Designing an antibody against a thioredoxin family protein

An aspartate in a loop just beyond a helix sits at the heart of this site, with methionine, lysine, glutamate and tyrosine nearby. The target is a thioredoxin family protein from the Bacteroidota/Chlorobiota group.

Target sequence: MDVLIIATKDCSHRPILEKKMKEMDVEYTVKYVEDDPETMRKYQIRNSPNLVVNEELVFSPSPDRSLPSDEELKNFINRED

Starting antibody Fv, numbered sequentially along each chain: VH: EVQLQESGPSLVKPSQTLSLTCSVTGDPSNVLRWSWIRKFPGNKLEYMGYILIGGSTNYHPSLKSRISITRDTSKNQYYLQLNSVTTEDTATYYCASQPNYVWGAGTTVTVSS VL: DIVLTQSPATLSVTPGDSVSLSCRASQSVSDHLHWYQQKSHESPRLLIKYADTRLSGIPSRFSGSGSGTDFTLSINSVETEDFGMYFCQQRKKGPRTFGGGTKLEIK

Predicted structure:
């Protein structure tokens, strides 16, 4: 399983998402929008933070949602086969 | 909380398939993954791989061609298969659950002619 | 693979001594470094997660420190039940890897 957080360097919500990944015992990487324009184009990133699981963008923020819920995170990590 | 117990043969011949079962009792509702770990003679630990509760697997790259981790959720059992074993696969094998960090007692497997 | 090197391989101590066990990573693991204890005839037990966070039920004489590549497990005033093997593990990058262990034994 491949978990990627895509965020701006000054994102206040990225540390919260990282803490949740740690609590779930999930290996993850962080890529910063300022440093990685190829990743930005690949996933069409417009905001921060974003979550990619197995090369699929599963979460992007919206005006009413800055972070996924704990239940959503569990579902993204433990998808049915 | 969960309890884990490994079972299977204690002796396997080279070139055969090692098959182990992890039997789970108790409440697994906070478990997200089931892992297999082995400890070689000389106290070296290797994380072999895991299966998520949704069925997706992840394997150590050095084992990827020989390993299979599967499950039967109706029996609360998780299985390890390791094909084409050699004497270098002699180890104590553990199953473990995360993120609650519970381990089974371990089962020792010797690969010998 | 990220290699974890533990030192020393063996520590011989008297109960009441204070000790430090070292774990060094071949590349940065940030704070994704964990410590396990394995006593004779037991399965491994997680003591410290994320470099410095002690699990519930673990005695306060155990503490962890470090980040990046250099990590330490400290045992203040070793007790007789503390003898056994100690392993570090990284979970920053797959595959998850363990150090070679430090044996804590009675002098």
């Amino acid at each position: 399983m491949d978990v990627l957080i895509i965020a701006t360097k000054d994102c206040s919500h990225r540390p919260i998402l990282e803490k949740k990944m740690k609590e779930m015992d999930v290996e993850y990487t962080v890529k910063y929008v300022e440093d990685d324009p190829e990743t930005m184009r690949k996933y069409q990133i417009r905001n921060s933070p974003n979550l990619v699981v197995n090369e699929e963008l599963v979460f992007s923020p919206s005006p009413d949602r800055s972070l996924p819920s704990d239940e959503e995170l569990k579902n993204f990590i433990n998808r049915e086969d | 909380e969960v309890q884990l117990q490994e079972s299977g043969p204690s002796l396997v011949k080279p070139s055969q398939t090692l098959s182990l079962t992890c039997s789970v009792t108790g409440d697994p509702s906070n478990v997200l993954r089931w892992s297999w770990i082995r400890k070689f003679p000389g106290n070296k630990l290797e994380y072999m791989g895991y299966i998520l509760i949704g069925g997706s697997t992840n394997y150590h790259p050095s084992l990827k061609s020989r390993i299979s981790i599967t499950r039967d959720t109706s029996k609360n059992q998780y299985y390890l298969q390791l094909n084409s074993v050699t004497t270098e696969d002699t180890a104590t094998y553990y199953c473990a659950s995360q993120p609650n960090y519970v381990w089974g007692a371990g089962t020792t497997v010797t690969v010998s002619s | 693979d990220i290699v974890l090197t533990q030192s020393p391989a063996t520590l011989s101590v008297t109960p009441g001594d204070s000790v430090s066990l070292s774990c060094r990573a071949s590349q940065s693991v940030s704070d994704h470094l964990h410590w396990y204890q394995q006593k004779s005839h037991e399965s491994p037990r997680l003591l410290i997660k994320y470099a410095d966070t002690r699990l519930s039920g673990i005695p306060s004489r155990f503490s962890g420190s470090g980040s990046g590549t250099d990590f330490t497990l400290s045992i203040n005033s070793v007790e007789t039940e503390d003898f056994g093997m100690y392993f570090c593990q990284q979970r920053k990058k797959g595959p998850r890897t363990f150090g070679g262990g430090t044996k804590l034994e009675i002098k």

All structures here are predicted, and each effect comes from comparing modelled interfaces, not from measurement. Antibody residues are marked heavy or light; unmarked residues are the target's. That aspartate, D25, initially meets heavy R33 and Q98 and light R91 and R96.

What do heavy R33F, G54R and P99E do alongside light Y50S? The variant underperforms badly in silico and has no reliable pose. Heavy R33 and light Y50 had hydrogen-bonded to the backbone of D25 and K22 respectively, and heavy P99 lay against M24. Disturbing all three may be too much.

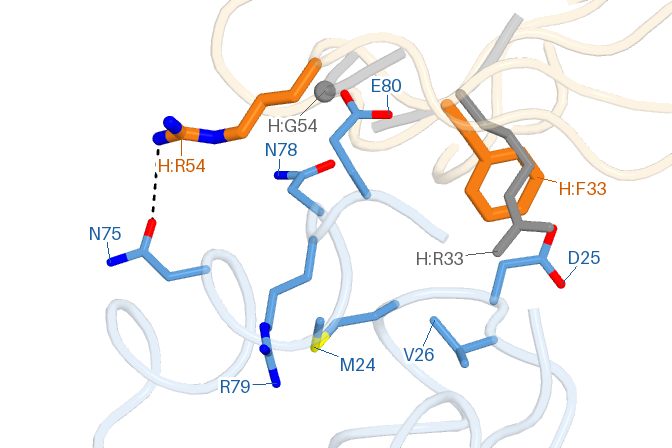
Heavy R33F and G54R near target D25 and N78, with old side chains gray, new ones orange and target residues blue. Here and below, any dashes link polar atoms that lie close in one sampled model; the description keeps to bonds found in a majority of the models.

How does heavy G54D fare with light R96Y? The modelled interface deteriorates sharply, leaving the pose uncertain. Light R96 in CDR-L3 formed salt bridges with D25 and E27, which tyrosine cannot do. The new aspartate may also be unwelcome near E80.

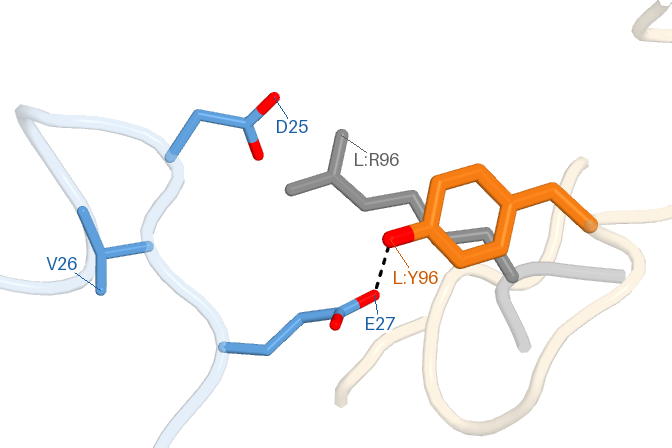
Light R96Y with target D25, V26 and E27.

What about heavy L32E and Y101F with light R91K and R96H? These are predicted to weaken binding greatly, and no dependable pose emerges. Heavy L32 in CDR-H1 had rested against M24 and K74. Both light arginines paired with D25, and lysine and a mostly neutral histidine are probably poor substitutes.

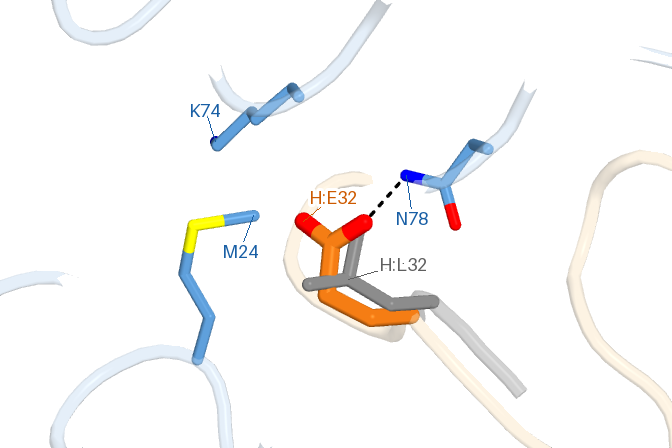
Heavy L32E with target M24, K74 and N78.

What happens with heavy L32Q, G55H and N58F plus light R96H? This variant underperforms in silico, also without a trustworthy pose. Heavy G55 and N58 had little or no contact to lose, so suspicion falls on the missing heavy leucine and light arginine.

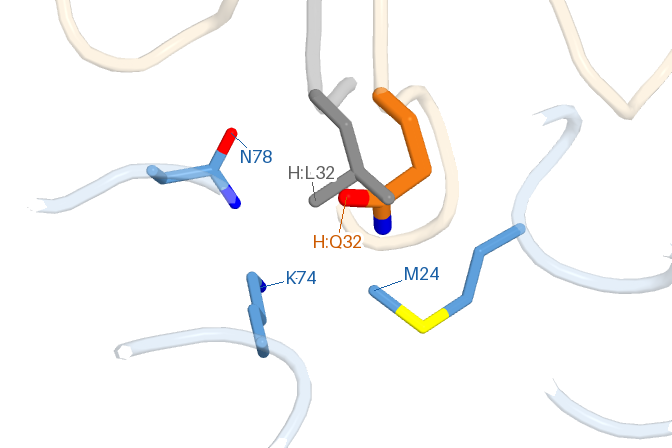
Heavy L32Q with target M24, K74 and N78.

What comes of heavy I53S and Q98T? The modelled interface improves greatly, and this becomes the working design. In CDR-H3, heavy T98 keeps the glutamine's contact with D25 and adds a hydrogen bond, a natural role for a hydroxyl facing a carboxylate. In CDR-H2, heavy S53 only grazes N78, but the heavy G54 backbone now bonds to it, perhaps given room by the smaller neighbour. Either mutation could drive the gain.

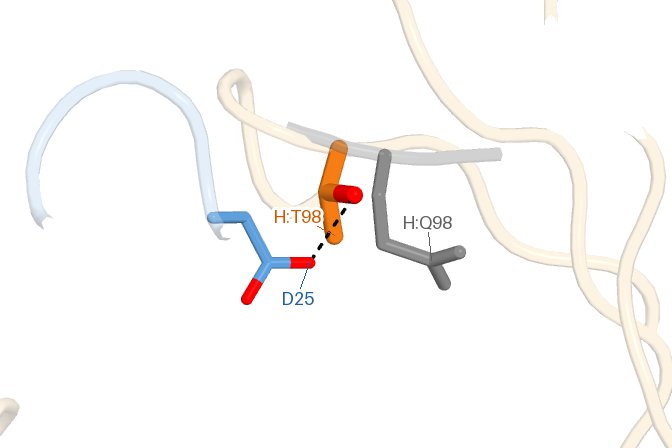
Heavy Q98T with target D25.

What is the effect of heavy L32N with S56G? Binding is predicted to weaken greatly, and the antibody cannot be placed with confidence. Heavy S56 had no lasting contact, so losing the leucine against M24 and K74 is the likelier cause.

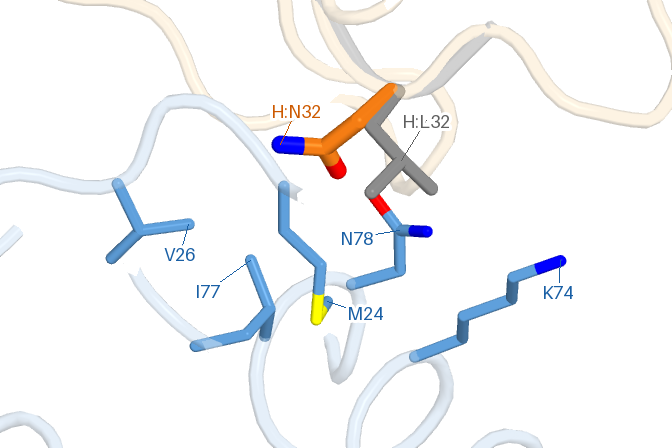
Heavy L32N near target M24, K74 and N78, with the variant laid onto the earlier pose.

How do heavy L52N and light G94L compare with the working design? They perform about equally in silico and are not kept. Heavy position 52 leaves M1 for N78, heavy S53 bonds to N78, and light L94 reaches E27. Two losses may offset this: the heavy G54 bond to N78 and a salt bridge between heavy R33 and D25.

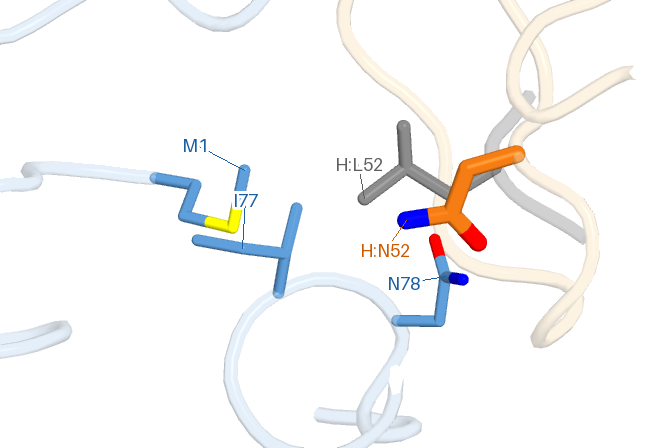
Heavy L52N with target M1, I77 and N78.

What if heavy L32N and L52N come with light V29I? The modelled interface deteriorates. Heavy N32 bonds to the M24 backbone and N78, and heavy S53 to N78, but the leucine contacts go, along with the same heavy R33 and G54 interactions. The new polar bonds apparently fall short of repaying this. Light I29 stays clear of the target.

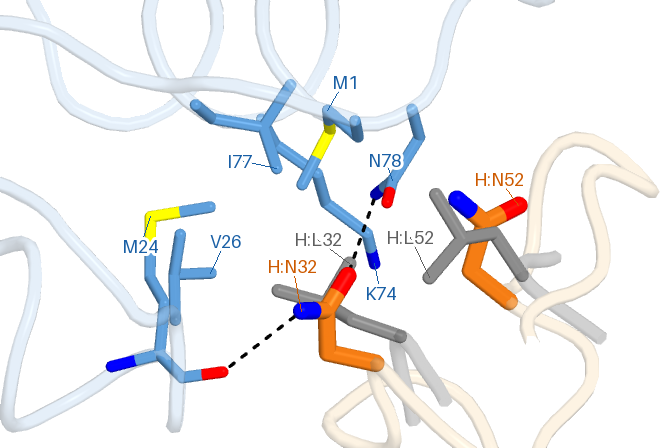
Heavy L32N and L52N with target M1, M24, K74 and N78.

Where do heavy L52N, light D52S and light G94L lead? Predicted binding is essentially unchanged, so the working design stands. The contacts shift as they did without light D52S, and that CDR-L2 position has no steady partner as either residue.

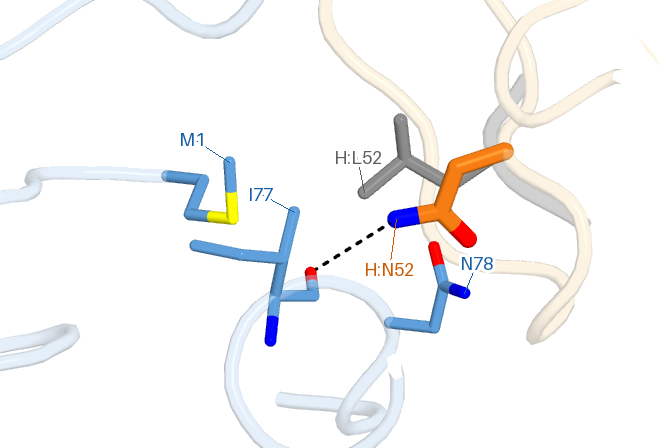
Heavy L52N beside target M1, I77 and N78.

How do heavy L32N and L52N behave by themselves? The pair underperforms in silico, trading the same contacts as it did with light V29I. That mutation therefore seems not to have caused the earlier decline.

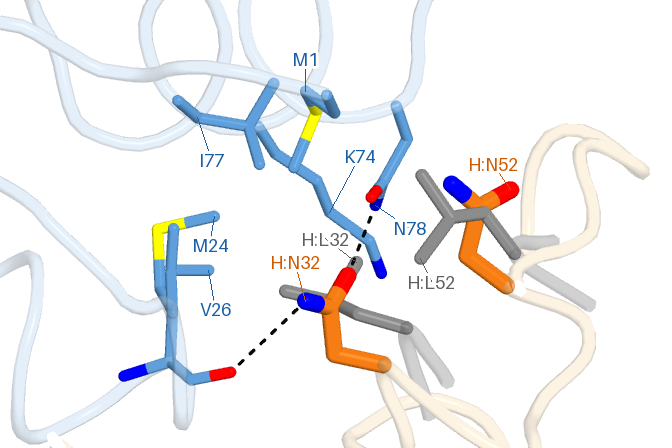
Heavy L32N and L52N among target M1, M24, I77 and N78.

What follows from heavy S56G with light V29I and G94L? Together they are predicted to strengthen binding, and all three enter the working design. Light L94 lies against E27, offering surface that glycine lacks. Heavy G56 brushes D81, and heavy Y50 gains a bond to the M1 backbone. Light I29 still has no steady contact, and the credit cannot be divided.

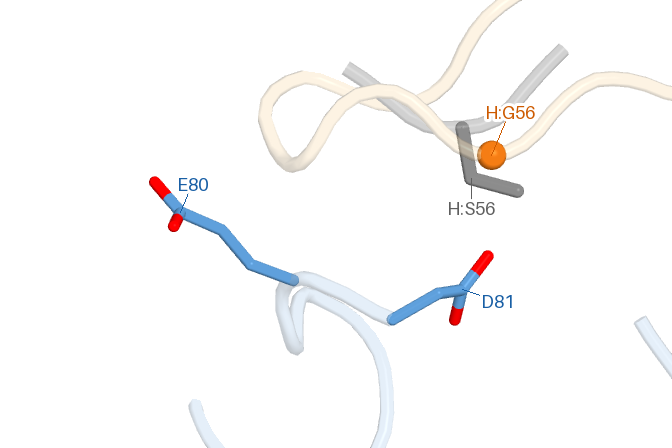
Heavy S56G with target E80 and D81.

What do heavy L32N, L52N, N100S and Y101D yield? The variant outperforms the working design in silico and replaces it. Heavy N32 again bonds to M24 and N78, while heavy N52 now also bonds to the R79 backbone. Heavy S53 bonds to N78, and heavy G54 pairs with it backbone to backbone, although heavy R33 and Y50 lose their bonds to the D25 and M1 backbones. Heavy S100 and D101 make no steady contact. Since the asparagines underperformed earlier, their value probably depends on these CDR-H3 changes or the three mutations just adopted.

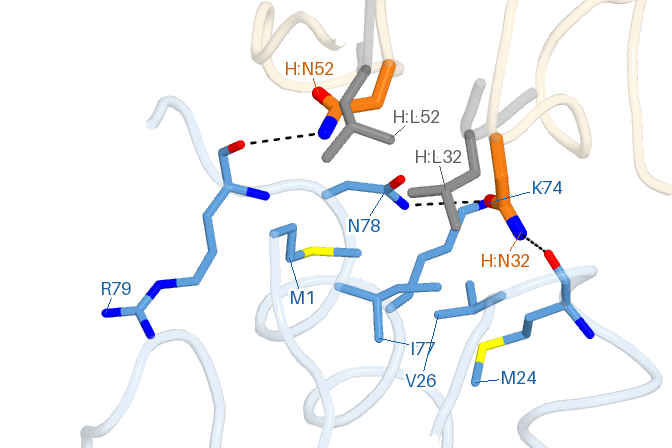
Heavy L32N and L52N with target M24, N78 and R79.

What about heavy N52F and G54A with light Y50Q? The modelled interface deteriorates, and the antibody takes a different pose. Heavy F52 lies against E56, L57, V58 and R79, heavy A54 meets F59 and F76, and light Q50 loses the tyrosine's hold on K22. The new hydrophobic contacts seem not to replace the lost hydrogen bonds.

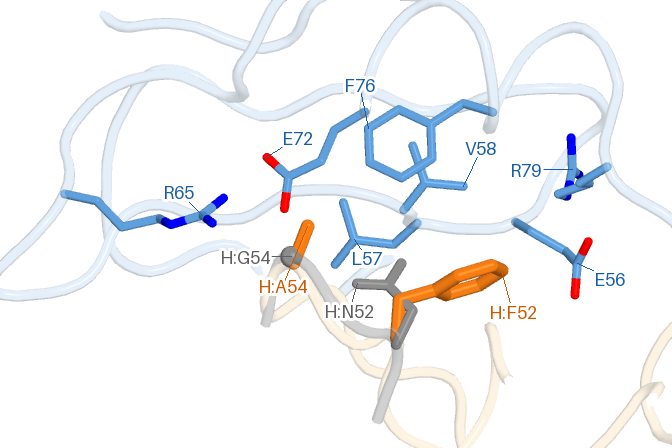
Heavy N52F and G54A near target L57, V58 and F76, with the old binder laid onto the new pose.

How does light H32Y fare with light L94G? The combination is predicted to weaken binding. In CDR-L1, light Y32 keeps the histidine's contacts with K22 and Y28 and adds a hydrogen bond to Y28, but light G94 scarcely reaches E27. Losing the leucine may be the cost, though the tyrosine is not tested alone.

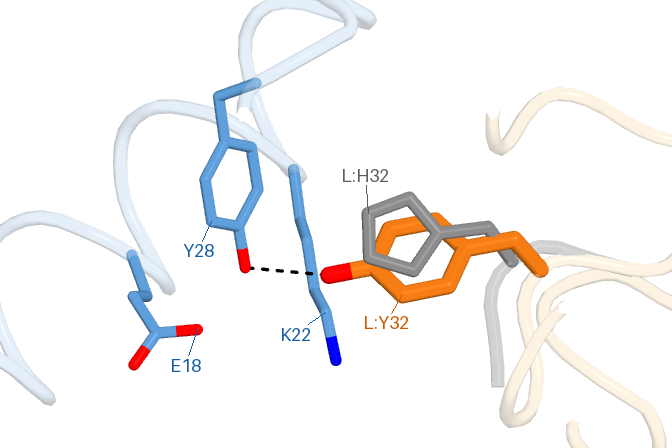
Light H32Y with target E18, K22 and Y28.

What results from heavy G55Y and N58L with light R91M and R96H? The variant underperforms severely in silico, with no credible pose. The heavy positions had only skimmed E80 and M1, whereas the light arginines supplied salt bridges to D25 and E27. Removing that charge is the likeliest explanation.

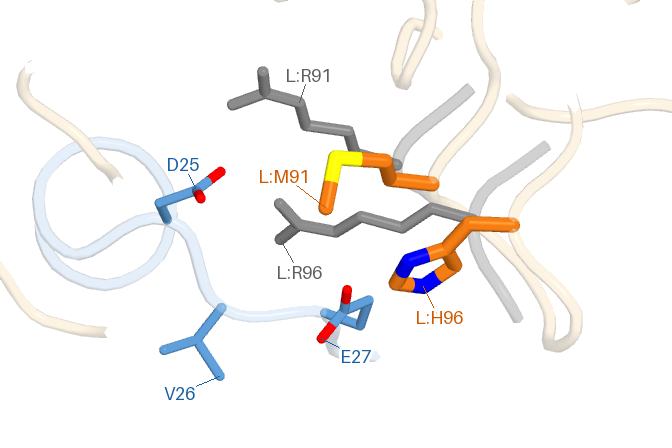
Light R96H and R91M near target D25 and E27, with the variant laid onto the earlier pose.

The best design overall carries heavy L32N, L52N, I53S, S56G, Q98T, N100S and Y101D, with light V29I and G94L. It far outperforms the start in silico, with a confidently predicted interface.

Final sequence: VH: EVQLQESGPSLVKPSQTLSLTCSVTGDPSNVNRWSWIRKFPGNKLEYMGYINSGGGTNYHPSLKSRISITRDTSKNQYYLQLNSVTTEDTATYYCASTPSDVWGAGTTVTVSS VL: DIVLTQSPATLSVTPGDSVSLSCRASQSISDHLHWYQQKSHESPRLLIKYADTRLSGIPSRFSGSGSGTDFTLSINSVETEDFGMYFCQQRKKLPRTFGGGTKLEIK

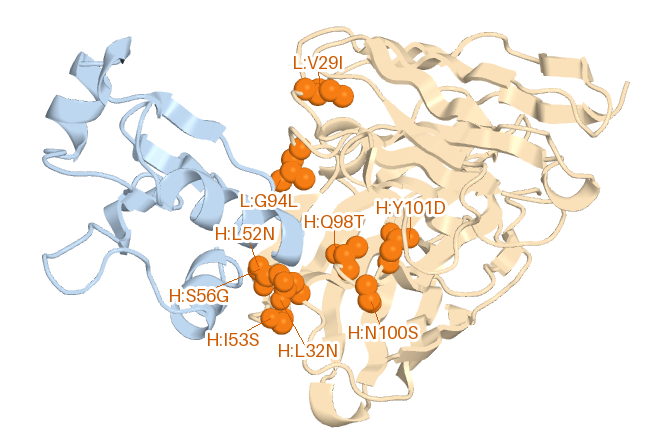
The final complex, target pale blue and binder pale orange, with side chains that differ from the start as orange spheres.

What does this target want from a binder? The predictions favor positive charge at D25 and E27, from light R91 and R96 and heavy R33, supported by a hydroxyl at heavy 98 and a leucine at light 94. At K22 they favor acidic light D31 and aromatic light Y50, with heavy P99 against M24. Around N78 and R79 they favor small hydrogen-bonding residues: heavy S53, the backbone of heavy G54, and asparagines at heavy 32 and 52, which come out ahead only alongside other changes. They argue against replacing the arginines or enlarging heavy G54, though each of those changes is seen only in combination.